# Fitting a nanobody to an MRM3-like domain

A strand-borne histidine, flanked by small and nonpolar side chains, is the landmark of this site on an MRM3-like substrate binding domain-containing protein from *Streptomyces*. All structures and effects here are computed predictions, judged at the interface rather than measured.

Target: MTPIDAIKDPRIATARSLATRAGRDAAGLCLVEGPSLIRQARAAGARLAYVLTSVDATGDDPSLHAELCDAHMPVHTVRAGLLRKITGGAKPVDWLAVAHLPAPCSTVAPAGSPTRRPR

Starting nanobody: QVQLVESGGGSVQAGGSLRLSCAASGNDFPINNSGWFRQAPGKEREGVAALDILLGKTYYADSVKGRFTVSLDNAKNTVYLQMNSLKPEDTALYYCAAARRYYTEGLLSPSIYAYWGQGTQVTVSA

The histidine is target H100. Numbering runs sequentially along each chain, without an antibody scheme. Each round edits the nanobody's parent sequence, the best so far, and is compared with it.

## CDR3 and CDR2

Round 1. What does E105D do in CDR3?

Prediction: It gives a predicted gain and joins the parent sequence. The side chain shortens but keeps its charge. Neither version steadily touches the target, so contacts do not explain the gain.

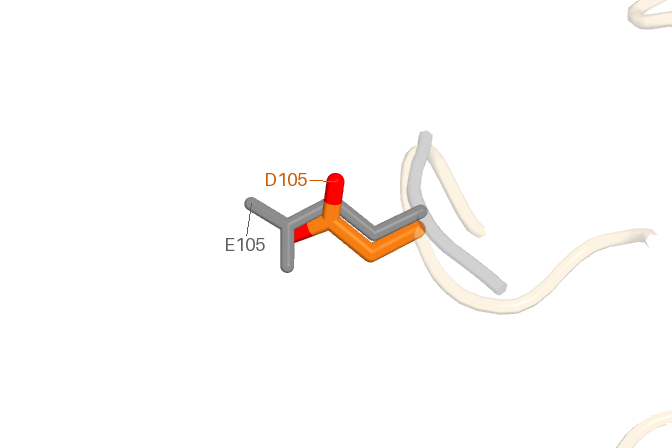
E105D, with no target residue near enough to draw; close-ups show old side chains in gray, new ones in orange and target residues in blue. Throughout, dashed lines are the polar contacts of just the one model drawn; the discussion ignores those that don't recur across predictions.

Round 2. How does L55M+R101Y+Y102F fare?

Prediction: A large predicted loss follows. In the parent, CDR2's L55 rests against target Y50 and P74. In CDR3, R101 and Y102 form backbone hydrogen bonds with target A26 and A27, respectively, and Y102 meets target L29 and H100. The variant has no reliable placement, and no single edit can be blamed.

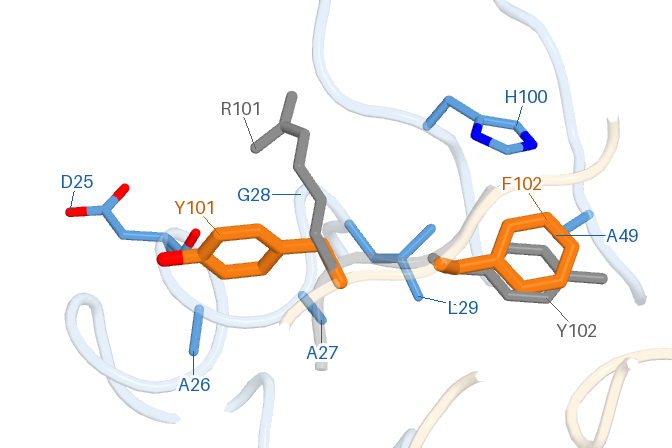
Y102F and R101Y, laid onto the parent's pose, near target A26, A27, L29 and H100.

Round 3. What about I53L+R101I?

Prediction: The pair is predicted to be very damaging. I53, in CDR2, lay against target P10. Leucine shifts its branch point, while isoleucine at 101 puts branching beside the backbone that bonded to target A26. Either could contribute, and the pose becomes uncertain.

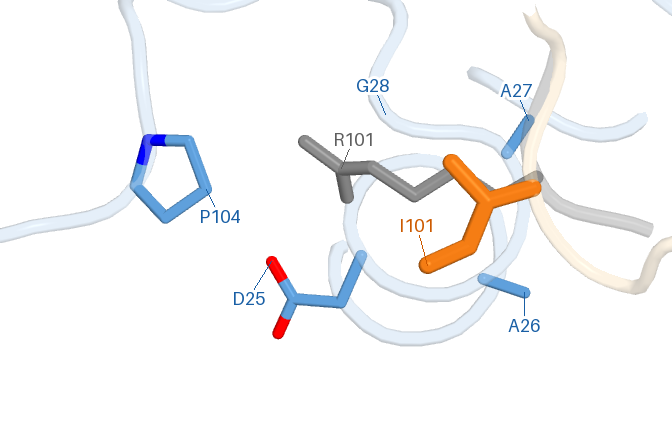
R101I, overlaid on the parent's pose, near target D25, A26 and A27.

Round 4. What does R101Y do alone?

Prediction: It is predicted to diminish binding sharply. No dependable pose remains, so this edit could suffice to explain round 2. The bond to target A26 uses only backbone, but arginine's flexibility or its charge, near target D25, may help seat the loop.

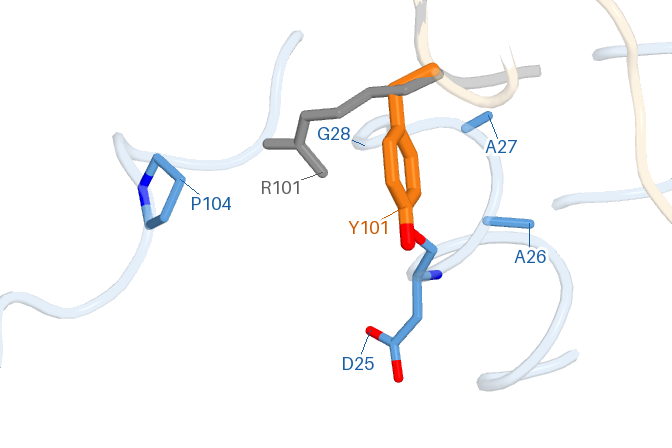
R101Y, overlaid on the parent's pose, near target D25, A26 and A27.

Round 5. How does L55E+A99S compare?

Prediction: It is a much better predicted binder and becomes the parent sequence. E55 gives up leucine's contact with target Y50, keeps target P74 and adds a hydrogen bond to target H76. Glutamate plausibly suits this spot by pairing a short carbon stem with an acceptor tip. Position 99, in CDR3, has no steady contact before or after, but the edits' shares cannot be separated.

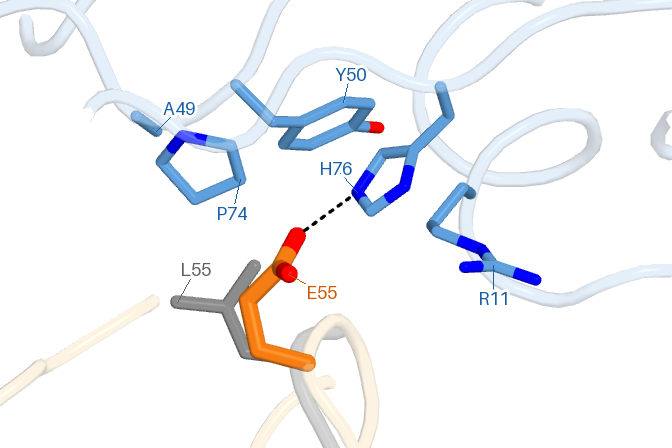
L55E near target Y50, P74 and H76.

## CDR1 and the neighboring loops

Round 6. What follows from P30T+L54T?

Prediction: The pair is predicted to be very harmful. CDR1's P30 sat on target A13 and S17, while CDR2's L54 covered target P10, T14 and Y50. Threonine lacks both proline's rigidity and leucine's nonpolar reach, and the variant finds no convincing pose.

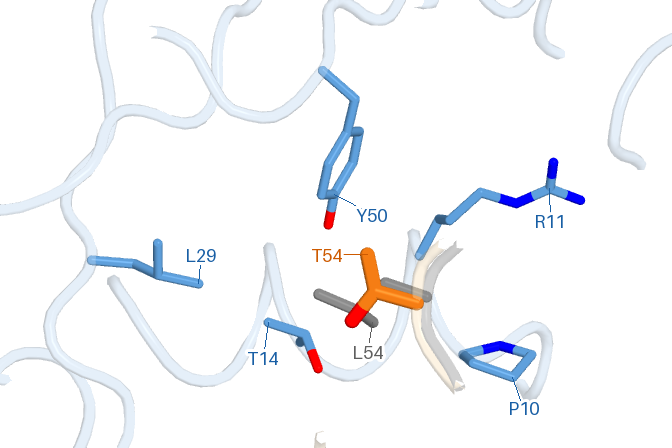
L54T, overlaid on the parent's pose, near target P10, T14 and Y50.

Round 7. What does P30V do?

Prediction: It brings a large predicted loss. Valine keeps target A13 but trades target S17 for T14. Binder F29 leaves target A22, G23 and A26, although binder R101 gains a hydrogen bond to the backbone of target D25. Proline's ring probably holds CDR1 in register with the target helix.

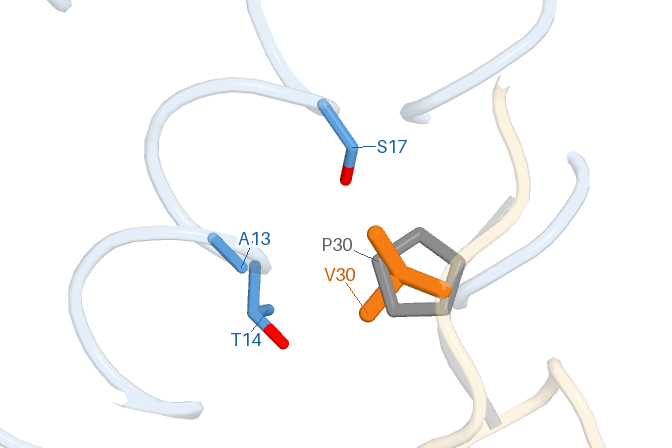
P30V near target A13, T14 and S17.

Round 8. How does N32R+Y102E fare?

Prediction: It is a far poorer predicted binder. CDR1's N32 hydrogen-bonded to target T14, and Y102 lay against target L29, A49 and H100. Arginine may be too long for the first role and glutamate too polar for the second, but the pose is too uncertain to tell.

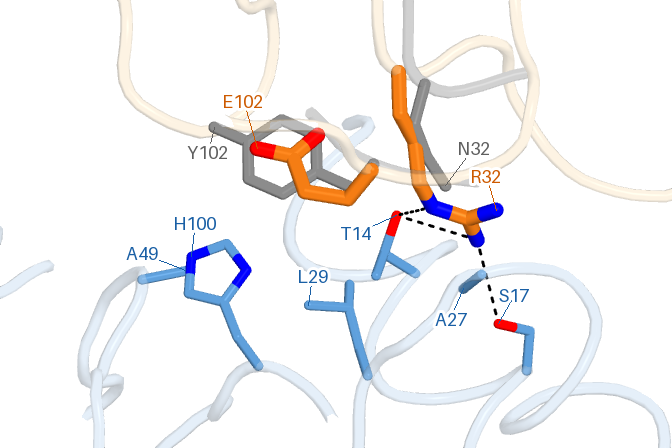
Y102E and N32R near target T14, L29, A49 and H100.

Round 9. What about F29G+L54Y+E55R?

Prediction: These edits are predicted to diminish binding greatly. They remove the ring resting on target A22, G23 and A26, enlarge position 54, and reverse the charge of the residue bonded to target H76. Without a trustworthy pose, the cause stays open.

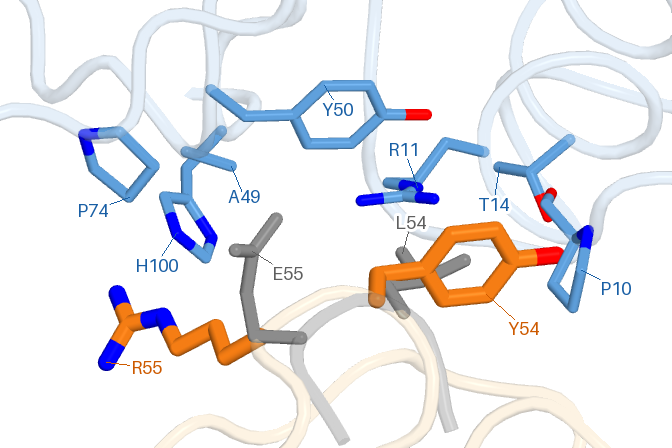
L54Y and E55R, overlaid on the parent's pose, near target P10, T14, Y50 and P74.

Round 10. What comes of F29L+L54F+Y102S?

Prediction: The result is a large predicted loss. Positions 29 and 54 stay nonpolar but change shape, while 102 loses the ring that met target L29, A49 and H100. The binder cannot be placed reliably, and the three effects are entangled.

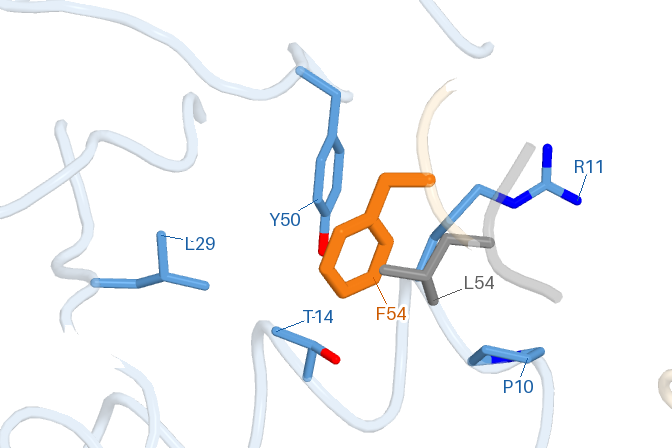
L54F near target P10, T14 and Y50.

Round 11. What does P30S do?

Prediction: Serine is predicted to be very damaging. The seat on target A13 and S17 gives way to an uncertain pose. Since nonpolar valine also fared badly, proline's shape and backbone constraint probably matter more than polarity alone.

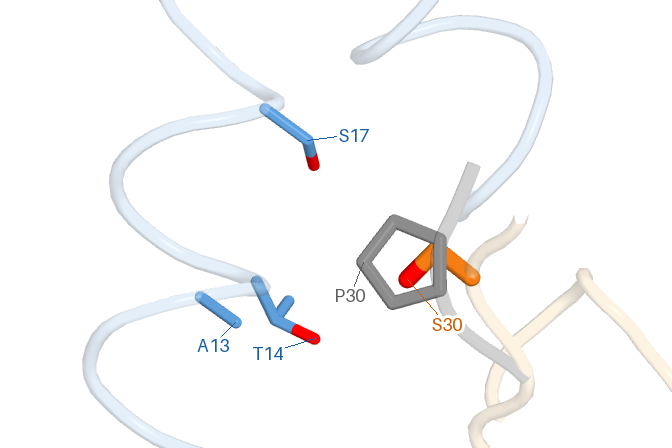
P30S, overlaid on the parent's pose, near target A13, T14 and S17.

Round 12. How does Y102F fare alone?

Prediction: It is predicted to be very harmful. Phenylalanine keeps the backbone bond to target A27 and the contacts with target L29 and H100, but loses target A49. Binder P30 also picks up target T14. Tyrosine's hydroxyl may complete the fit, though these modest shifts hardly explain so large an effect.

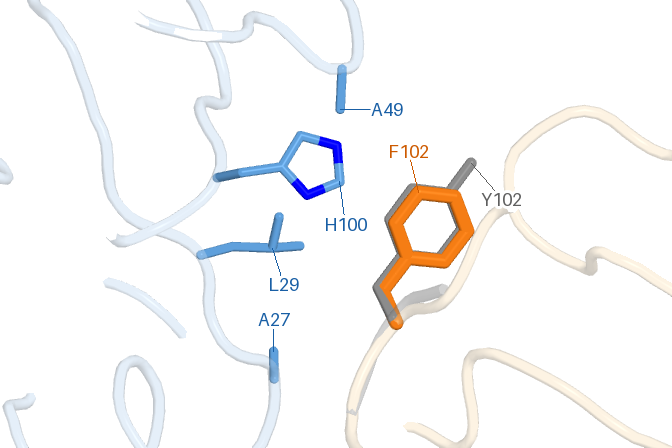
Y102F near target A27, L29, A49 and H100.

Round 13. What follows from F29N+R101E+Y102T?

Prediction: The variant is a much poorer predicted binder. Two rings become smaller polar groups, and the charge reverses at 101, which bonded to target A26 and leaned on target A27. Repulsion from target D25 is conceivable, but no credible pose is available to check.

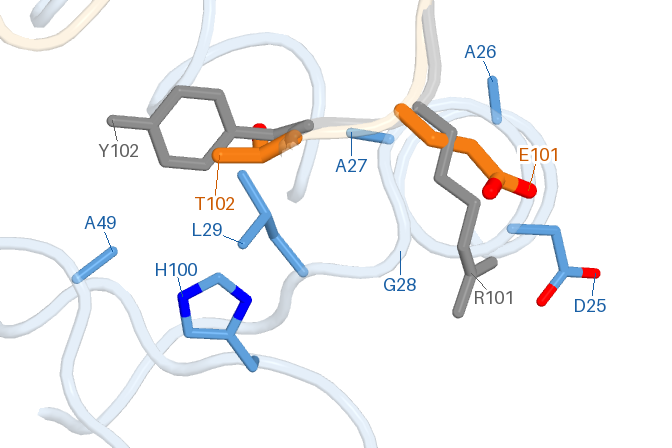
R101E and Y102T, overlaid on the parent's pose, near target D25, A26, A27 and H100.

Round 14. What does F29S do?

Prediction: It is predicted to be tolerated, with about no change, and the parent sequence stays. Phenylalanine covered target A22, G23 and A26, whereas serine only grazes the last two. That packing apparently contributes little, so round 7's loss probably involves more than displacing F29.

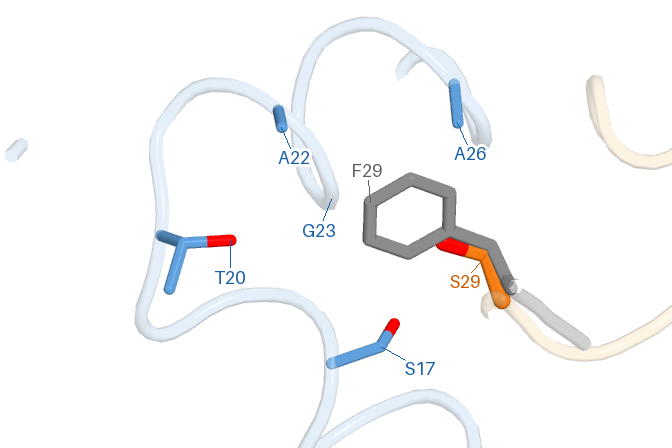
F29S near target A22, G23 and A26.

## The CDR2 and CDR3 contact patches

Round 15. How does L54A compare?

Prediction: It gives a predicted loss. Leucine packed against target P10, T14 and Y50, while alanine merely brushes these and target R11. Binder E55 gains target Y50, but binder P30 loses target A13. A methyl group seems too small to fill this space.

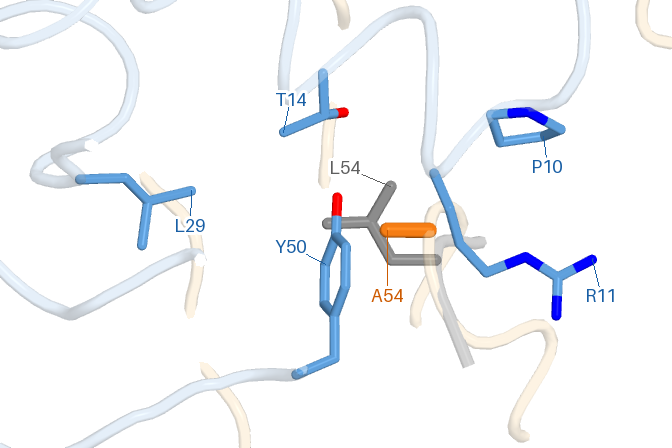
L54A near target P10, R11, T14 and Y50.

Round 16. What about F29L+L54E+R101F?

Prediction: The combination is predicted to diminish binding severely. Besides reshaping position 29, it brings charge to leucine's seat by target P10 and Y50 and places a ring at 101, as round 4 did. Either could explain why no reliable pose emerges.

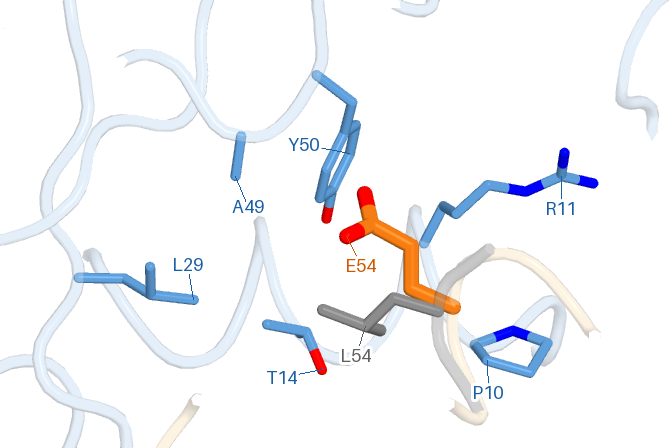
L54E, overlaid on the parent's pose, near target P10, R11, T14 and Y50.

Round 17. What does Y102S do alone?

Prediction: A large predicted loss results. Serine retains the backbone bond to target A27 and contact with target L29, but loses target A49 and H100. Binder L54 shifts from target P10 to R11, binder E55 leaves target P74, and binder R101 bonds to target D25's backbone. Together with round 12, this suggests that neither a ring nor a hydroxyl suffices alone.

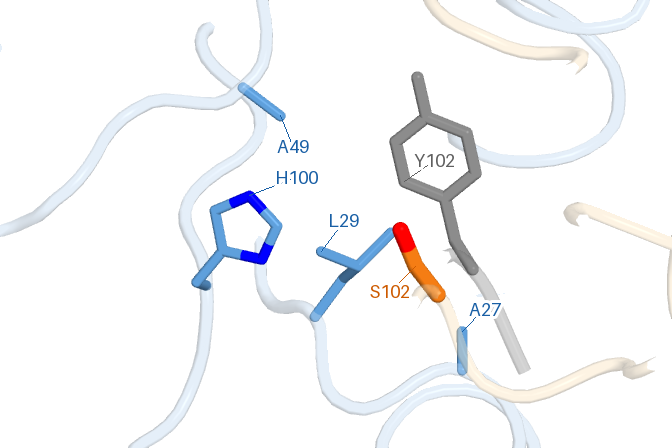
Y102S near target A27, L29, A49 and H100.

Round 18. How does R100L+S109R+P110R fare in CDR3?

Prediction: It is predicted to boost binding and becomes the parent sequence. Binder R100 only skimmed target A26 and A27, whereas L100 settles against target A26, a natural nonpolar pairing. Binder L54 also gains target R11. Positions 109 and 110 make no steady contact either way, yet the credit belongs to the set.

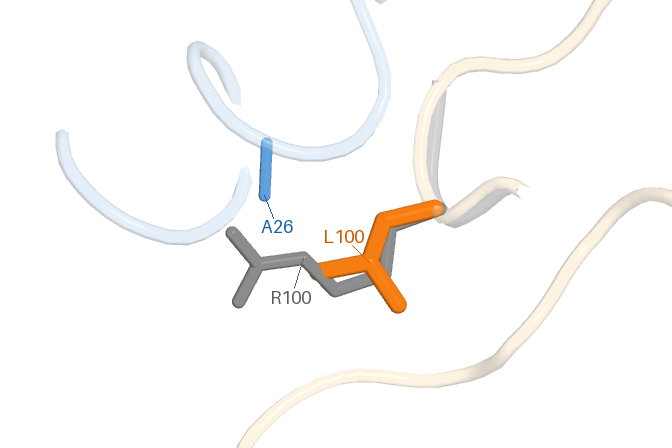
R100L beside target A26.

## The whole interface

The best design carries L55E+A99S+R100L+E105D+S109R+P110R. It is a far better predicted binder than the start, with a confidently modelled interface.

Final nanobody: QVQLVESGGGSVQAGGSLRLSCAASGNDFPINNSGWFRQAPGKEREGVAALDILEGKTYYADSVKGRFTVSLDNAKNTVYLQMNSLKPEDTALYYCAASLRYYTDGLLRRSIYAYWGQGTQVTVSA

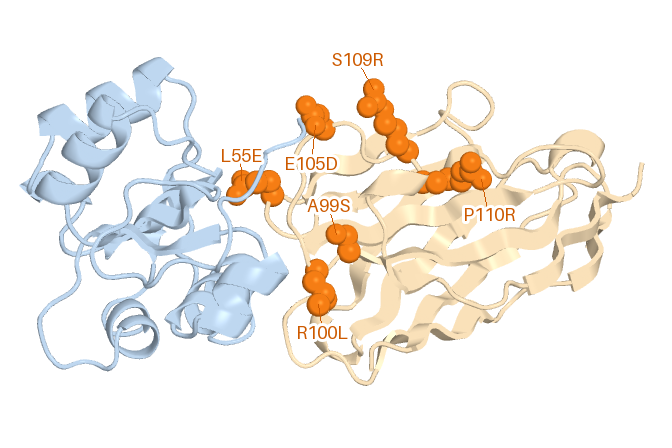
The final complex, with the target pale blue, the binder pale orange and side chains that differ from the start as orange spheres.

The predictions favor a CDR3 whose backbone bonds to target A26 and A27, with arginine at binder 101 and a full tyrosine at 102 against target L29, A49 and H100. On the target's helical face, they favor rigid proline at binder 30 and leucine-sized nonpolar bulk at 54.

A hydrogen-bond acceptor at binder 55, facing target H76, and a nonpolar residue at binder 100 also look favorable, though both arrived with other edits. Binder N32 and I53 keep their contacts but were never changed alone, and binder F29 can shrink to serine at little predicted cost.

The predictions argue against replacing binder P30, putting tyrosine at 101, shrinking L54, or trimming Y102 by even its hydroxyl.